Substitutions in a nanobody against a bacterial DUF1905 protein

The nanobody covers a surface of the bacterial DUF1905 domain-containing protein where strands display aromatic side chains and prolines, bordered by loops rich in glycine, serine and charged residues. It reaches this surface with all three CDR loops and part of its framework. All structures and outcomes here are model predictions, and none has been checked by experiment.

Target sequence: MRYNLRGKVWIYPGEAAWRFVNVSKQAARDIKENFGDSRRGFGSIPVTVKVGKTIWNTSIFPDSRSGTYLLPLKKEVRVEEGILAGKQLRYALTIRT

Starting nanobody: QVQLVETGGGLVQAGGSLRLSCAASGNISSIDIMGWFRQAPGKQRELVAAILRVGATHYADSVKGRFTISRDNTKGSVYLQMNSLKPEDTAVYYCAAGEIESPYGDVQYWGRGTQVTVSS

This is the structural model for those sequences.
Amino acid sequence: MRYNLRGKVWIYPGEAAWRFVNVSKQAARDIKENFGDSRRGFGSIPVTVKVGKTIWNTSIFPDSRSGTYLLPLKKEVRVEEGILAGKQLRYALTIRT
Amino acid sequence: QVQLVETGGGLVQAGGSLRLSCAASGNISSIDIMGWFRQAPGKQRELVAAILRVGATHYADSVKGRFTISRDNTKGSVYLQMNSLKPEDTAVYYCAAGEIESPYGDVQYWGRGTQVTVSS
């Protein structure tokens, strides 16, 4: 299952090593319904992400504050694809089962 | 290699509070997520709470509003404040740690566990 998504990139306060996007509420509900068995120990779900030319594996993490999932955006991907905080990001998300 | 040591368990009356601590030592620079699991007699181990290095948190529904996870990145420590304890919270509580970039499993290290017993 592949999700084509948009979200605003934000910085978590404090340590500046990571930026995030929230998975949309609609996609988060669908993921919870259809891929609950793909959860790992901390409640995370393994994914493959595509932004522009870059494809990488990571996990999305449940976030009690937003009620959705956080997608971390590591520095190497941000530099390669020109990802900036405060801007909209288009990305593809595939759940790895 | 990382070692996790839990403290703070014990016996408490229903409605009471306990604070669990977990100290991490060793090569902790790669640890991005820490958390607490628990296992009651005859039940499977379940996630209680998790916290990312950057401070984002997640809680099991059964503990939301009663338990608070926090961490001290400089000490490599994670804490679980448990308020309004119920007999159903009785379990061995395990500290756990892992890497955010682990595609197959995000728990890499487990503590030995600390017993929490809530009496009625």

Residues are numbered sequentially along each chain, without an antibody numbering scheme. Each round alters the parent sequence, meaning the best design so far, and is compared with it.

Round 1. The CDR2 variant L52E is predicted to perform worse than the parent sequence. Glu52 still lies against the target's Phe61, as Leu52 does, but a carboxylate is probably a poor partner for that nonpolar ring. The binder's Gly55 and Ala56 also lose their backbone hydrogen bonds to the target's Tyr12, and new contacts with Trp18, Phe61 and Asp63 apparently do not compensate. Leu52 stays.

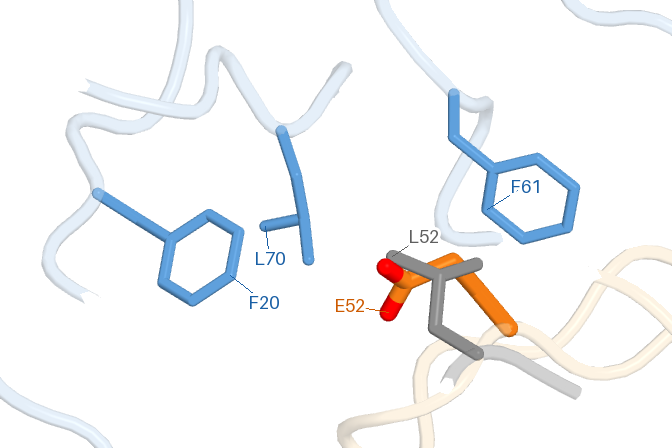
L52E near the target's Phe20, Phe61 and Leu70, with the old side chain in gray, the new one in orange and target residues in blue. Only one of the repeated predictions is pictured each time, with dashes for its possible hydrogen bonds; a bond that most other predictions lack is treated as absent in the text.

Round 2. With A50K in CDR2 and I100S in CDR3, the binder is expected to bind much less readily. In the parent, Ala50 rests on the target's Phe42, and Ile100 on its Trp18, Phe61 and Pro72. The variant cannot be placed reliably on the target, so its contacts are unknown. Adding a long charged chain at one hydrophobic site and removing nonpolar bulk from another could each be harmful. Neither substitution is kept.

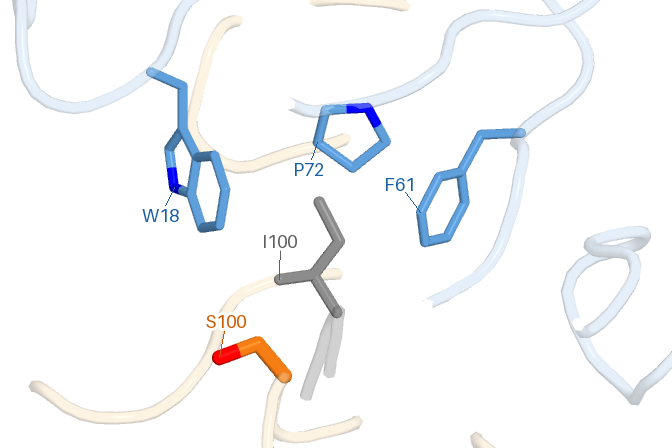
I100S, with the variant laid onto the earlier design's pose, beside the target's Trp18, Phe61 and Pro72.

Round 3. For H58N in CDR2 with D106E in CDR3, predicted binding improves. Asn58 keeps the histidine's contact with the target's Pro62 and adds a hydrogen bond to the backbone of Phe42. Glu106 only grazes Phe42, giving up the aspartate's hydrogen bonds to the target's Gly41, Phe42 and Ser44. Elsewhere, the binder's Ile100 reaches Phe20, while CDR2 loses its hydrogen bonds to Tyr12. The compact amide at 58 may suit the target's loop, but the effects cannot be separated. This variant becomes the parent sequence.

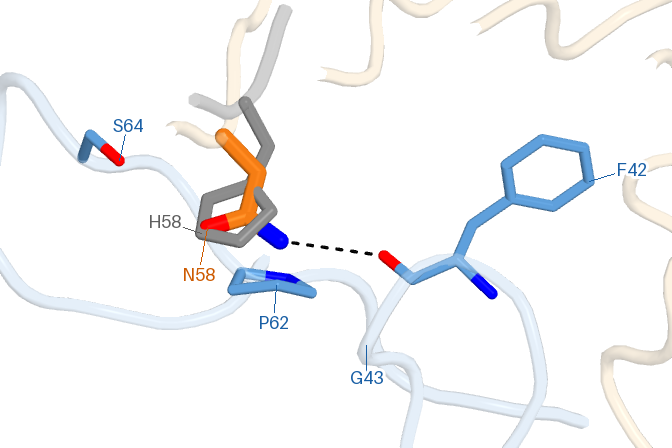
H58N with the target's Phe42, Gly43, Pro62 and Ser64.

Round 4. If G55E and A56V are made in CDR2, modelled binding is comparable. Gly55 has no stable contact, and Glu55 merely brushes the target's Tyr12. Val56 keeps the alanine's contact with the target's Asp63 and extends to Leu70. This part of the loop seems to have room, but filling it brings no net gain, and the parent is retained.

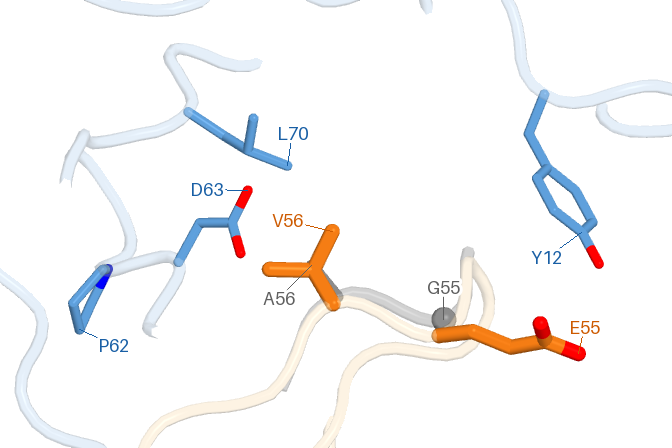
A56V and G55E with the target's Tyr12, Pro62, Asp63 and Leu70.

Round 5. The A56E variant performs worse than the parent in the prediction. Glu56 reaches the target's Leu70 and forms a salt bridge with Arg65, but it also brings a negative charge close to Asp63, which the neutral alanine touches. Repulsion plausibly outweighs the bridge, so a new charge should be judged against all its neighbors. Ala56 remains.

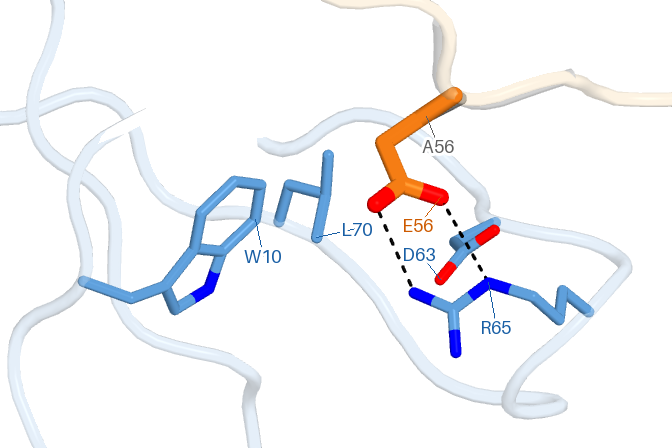
A56E among the target's Trp10, Asp63, Arg65 and Leu70.

Round 6. With R53S in CDR2, the binder is predicted to bind about as before. Arg53 lies against the target's Glu15, whereas the short Ser53 makes only a faint contact with Tyr12. Despite the opposite charges, the arginine's contact appears to contribute little. The parent is unchanged.

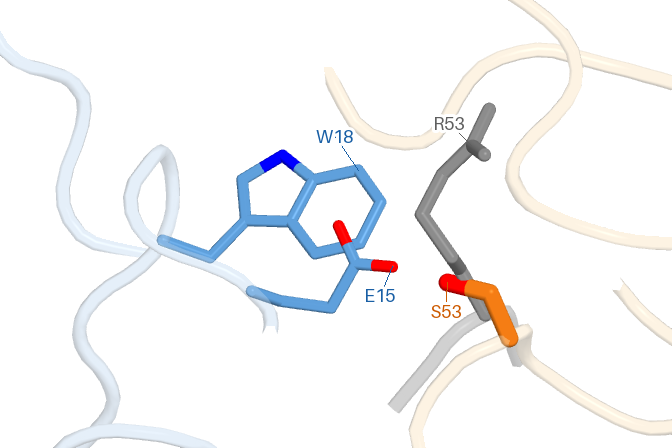
R53S near the target's Glu15 and Trp18.

Round 7. For A50Y with the CDR3 substitution S102Q, computed binding deteriorates sharply. Tyr50 retains the contact with the target's Phe42, adds one with Pro62 and hydrogen-bonds to that proline's backbone. Position 102 stays marginal, near the target's Ser59. However, the binder's Phe37 leaves Gly41, Leu52 leaves Phe61, and Asn58 loses its bond to Phe42. The large ring may be wedging its neighbors away, though Gln102 could share the blame. Both are dropped.

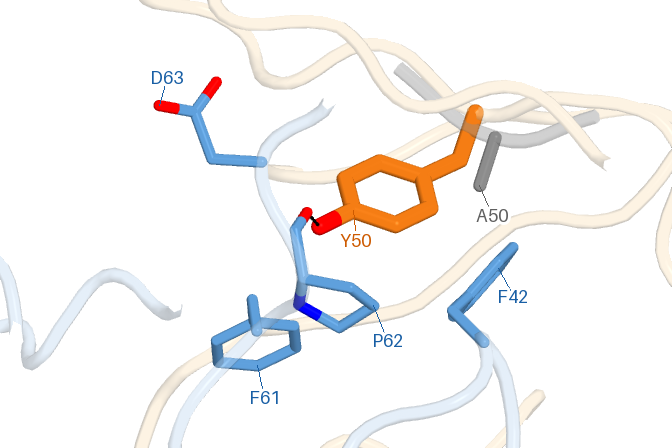
A50Y with the target's Phe42, Phe61, Pro62 and Asp63.

Round 8. If D32I in CDR1 and T57A in CDR2 are made, binding is expected to be poorer. Ile32 settles against the target's Trp18, which Asp32 hardly reaches. Ala57 preserves the threonine's backbone pairing with the target's Ser64 and bonds further to that residue. Yet the binder's Ile100 loses Phe20 and Phe61, and Asn58 loses its hydrogen bond. Local gains seem to cost contacts elsewhere, and the parent stands.

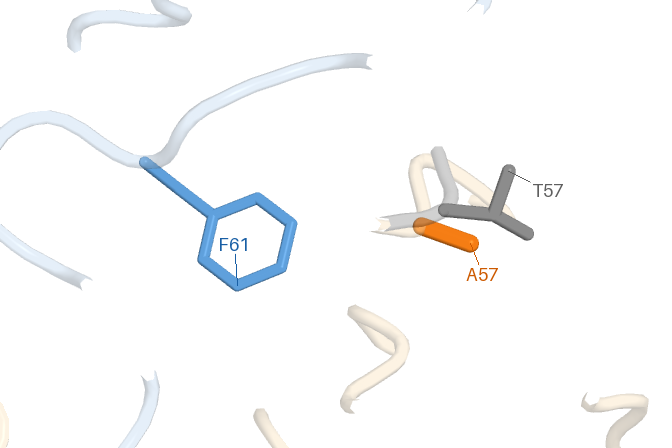
T57A, shown with the target's Phe61.

Round 9. The CDR2 variant carrying G55S and Y59K is modelled as worse than the parent. Ser55 adds only slight contact with the target's Tyr12 and Arg65. Lys59 lacks the backbone hydrogen bond that Tyr59 makes to the target's Ser64, although the binder's Leu52 gains Phe20. Since position 55 accepts glutamate in round 4, losing the tyrosine is the likelier cause. Neither substitution is carried forward.

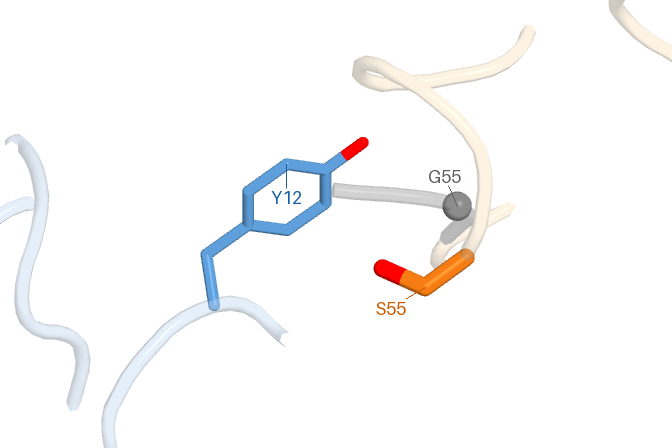
G55S beside the target's Tyr12.

Round 10. With A50L and L52I, the binder is predicted to bind less readily. Leu50 and Ile52 keep their predecessors' partners, the target's Phe42 and Phe61. The binder's Asn58 shifts its hydrogen bond from the backbone of Phe42 to that of Ser64, Ile100 loses Phe20, and Glu101 gains a salt bridge with Lys74. Crowding at position 50 would fit the lysine and tyrosine results too. The parent is kept.

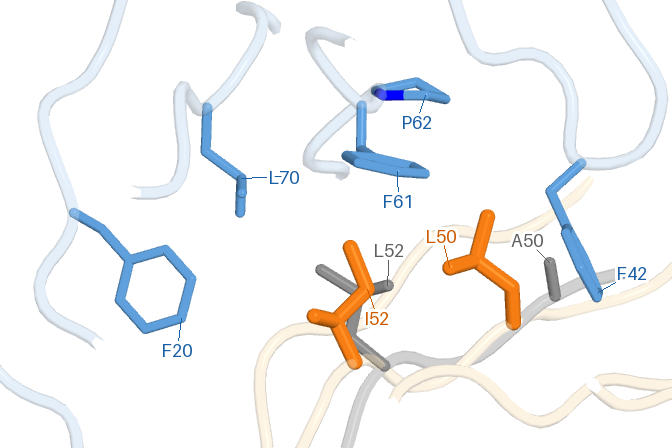
L52I and A50L with the target's Phe20, Phe42, Phe61, Pro62 and Leu70.

Round 11. For N58L, predicted binding deteriorates greatly. Leu58 still touches the target's Pro62 but cannot make the asparagine's hydrogen bond to the Phe42 backbone. The lost bond need not explain the whole drop, since a bulky nonpolar side chain may itself fit poorly beside this loop's polar backbone. The substitution is rejected.

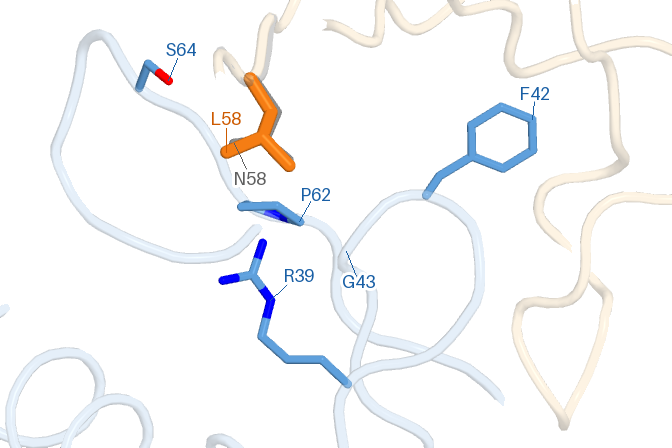
N58L with the target's Arg39, Phe42, Gly43, Pro62 and Ser64.

Round 12. If P103I and V107T are made in CDR3, modelled binding is poorer. The backbone hydrogen bond from Pro103 to the target's Arg96 disappears, leaving Ile103 in glancing contact with Asn57, Ser59 and Arg96. Thr107 meets the target's Phe42 as Val107 does, but replaces a methyl group with a hydroxyl, which may suit the ring less well. Either substitution could be responsible, and neither is kept.

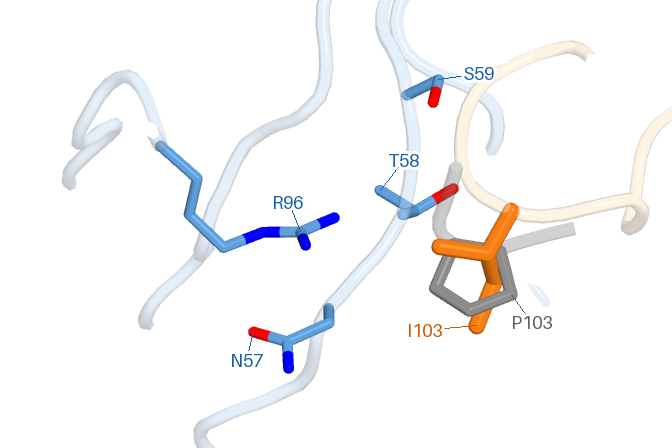
P103I near the target's Asn57, Thr58, Ser59 and Arg96.

Round 13. The variant pairing L52I with P103N performs on par with the parent in the prediction. Ile52 maintains contact with the target's Phe61. Asn103 loses the proline's bond to Arg96 and finds no lasting partner, while the binder's Tyr104 and Glu106 gain hydrogen bonds to Ser59 and Gly41. This tolerance points tentatively to Leu50 in round 10 and Thr107 in round 12 as the costly changes. The parent stays.

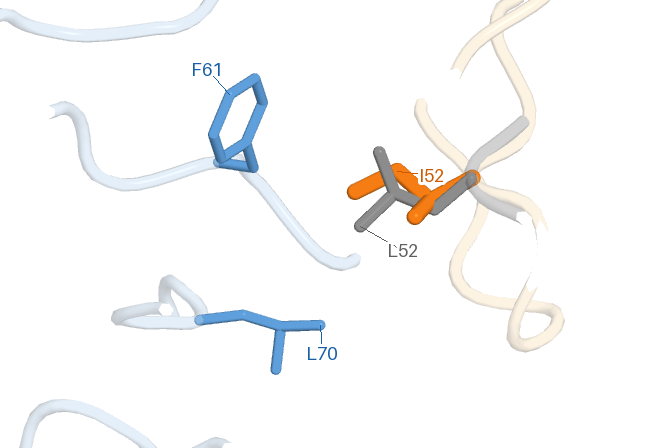
L52I with the target's Phe61 and Leu70.

Round 14. With I33V in CDR1 and N58S, the binder is expected to bind more readily. Val33 keeps the isoleucine's contact with the target's Phe42 but loses Phe61. Ser58 stays on Pro62 without the asparagine's hydrogen bond, so that bond is evidently dispensable. The contacts do not explain the gain, although smaller side chains may ease the fit. The pair enters the parent sequence together.

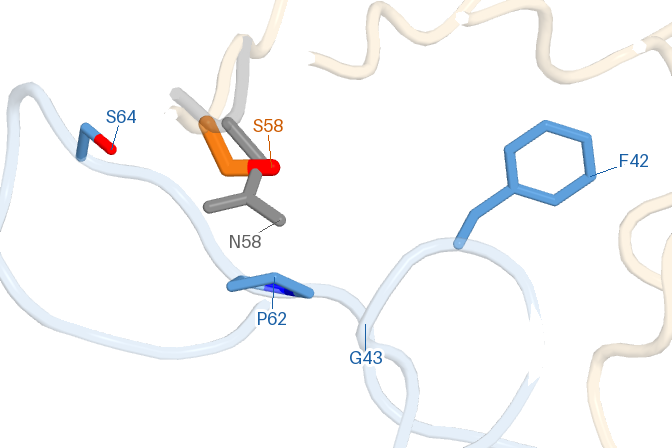
N58S with the target's Phe42, Gly43, Pro62 and Ser64.

Round 15. For G98Q in CDR3, predicted binding improves. Gly98 scarcely meets the target's Phe42, whereas Gln98 lays a side chain against the ring, plausibly filling spare space. The binder's Val33 now reaches Phe61, Glu101 forms a salt bridge with Lys74 and Glu106 contacts Arg40, while Pro103 loses its bond to Arg96. As the only substitution, G98Q earns the credit and joins the parent sequence.

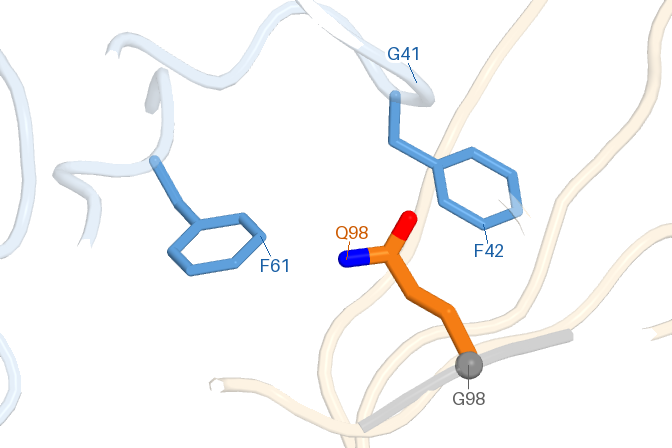
G98Q with the target's Gly41, Phe42 and Phe61.

Round 16. If S58Y and E101Y are made, computed binding is far poorer. Tyr58 touches the target's Pro62, as serine does, but with much more bulk. Tyr101 lies against Pro72 and Lys74, giving up the glutamate's salt bridge and its contact with Trp18. CDR2 also loses contacts with Glu15, Leu70 and Ser64. Crowding at 58 and the lost charge pair may both matter, and the parent is retained.

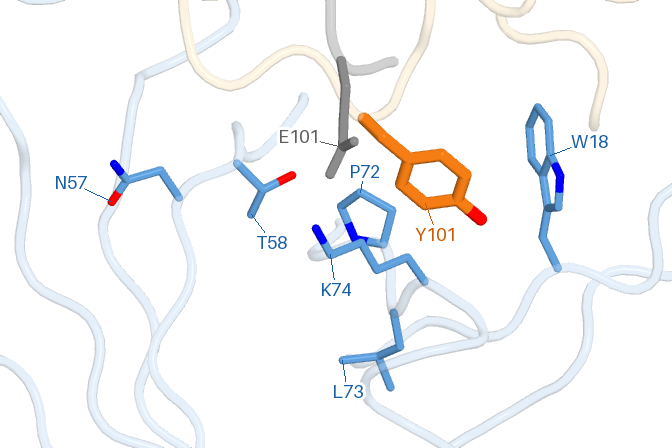
E101Y with the target's Trp18, Asn57, Thr58, Pro72, Leu73 and Lys74.

The best design comes from round 15 and differs from the start by I33V, H58S, G98Q and D106E. It is predicted to bind far better than the starting nanobody, with a confidently modelled interface.

Final nanobody: QVQLVETGGGLVQAGGSLRLSCAASGNISSIDVMGWFRQAPGKQRELVAAILRVGATSYADSVKGRFTISRDNTKGSVYLQMNSLKPEDTAVYYCAAQEIESPYGEVQYWGRGTQVTVSS

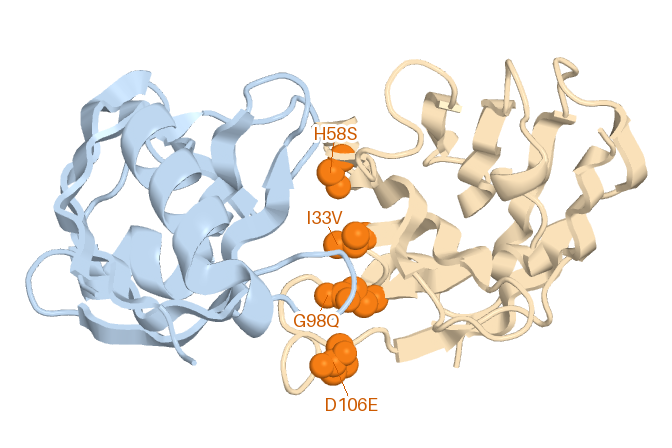
The whole final complex, with the target in pale blue, the binder in pale orange and side chains that differ from the start as orange spheres.

The predictions favor a binder that fits closely around the target's Phe42, using Val33, Phe37, Leu47, Ala50, Ala96, Gln98 and Val107. Position 98 benefits from a glutamine reaching that ring, while position 50 seems to need a small side chain. The target's Phe61 and nearby aromatics appear to want aliphatic partners: leucine or isoleucine at binder position 52, and isoleucine at 100.

Around this core, the predictions favor a small polar residue at binder position 58, a neutral one at 56, preserved backbone bonds from Thr57 and Tyr59 to the target's Ser64, and probably Glu101 opposite its Lys74. Binder positions 53, 55 and 103 look more permissive. They disfavor an acid at 52 or 56, enlargement at 50, bulky hydrophobic residues at 58, and new contacts that displace the packing already in place.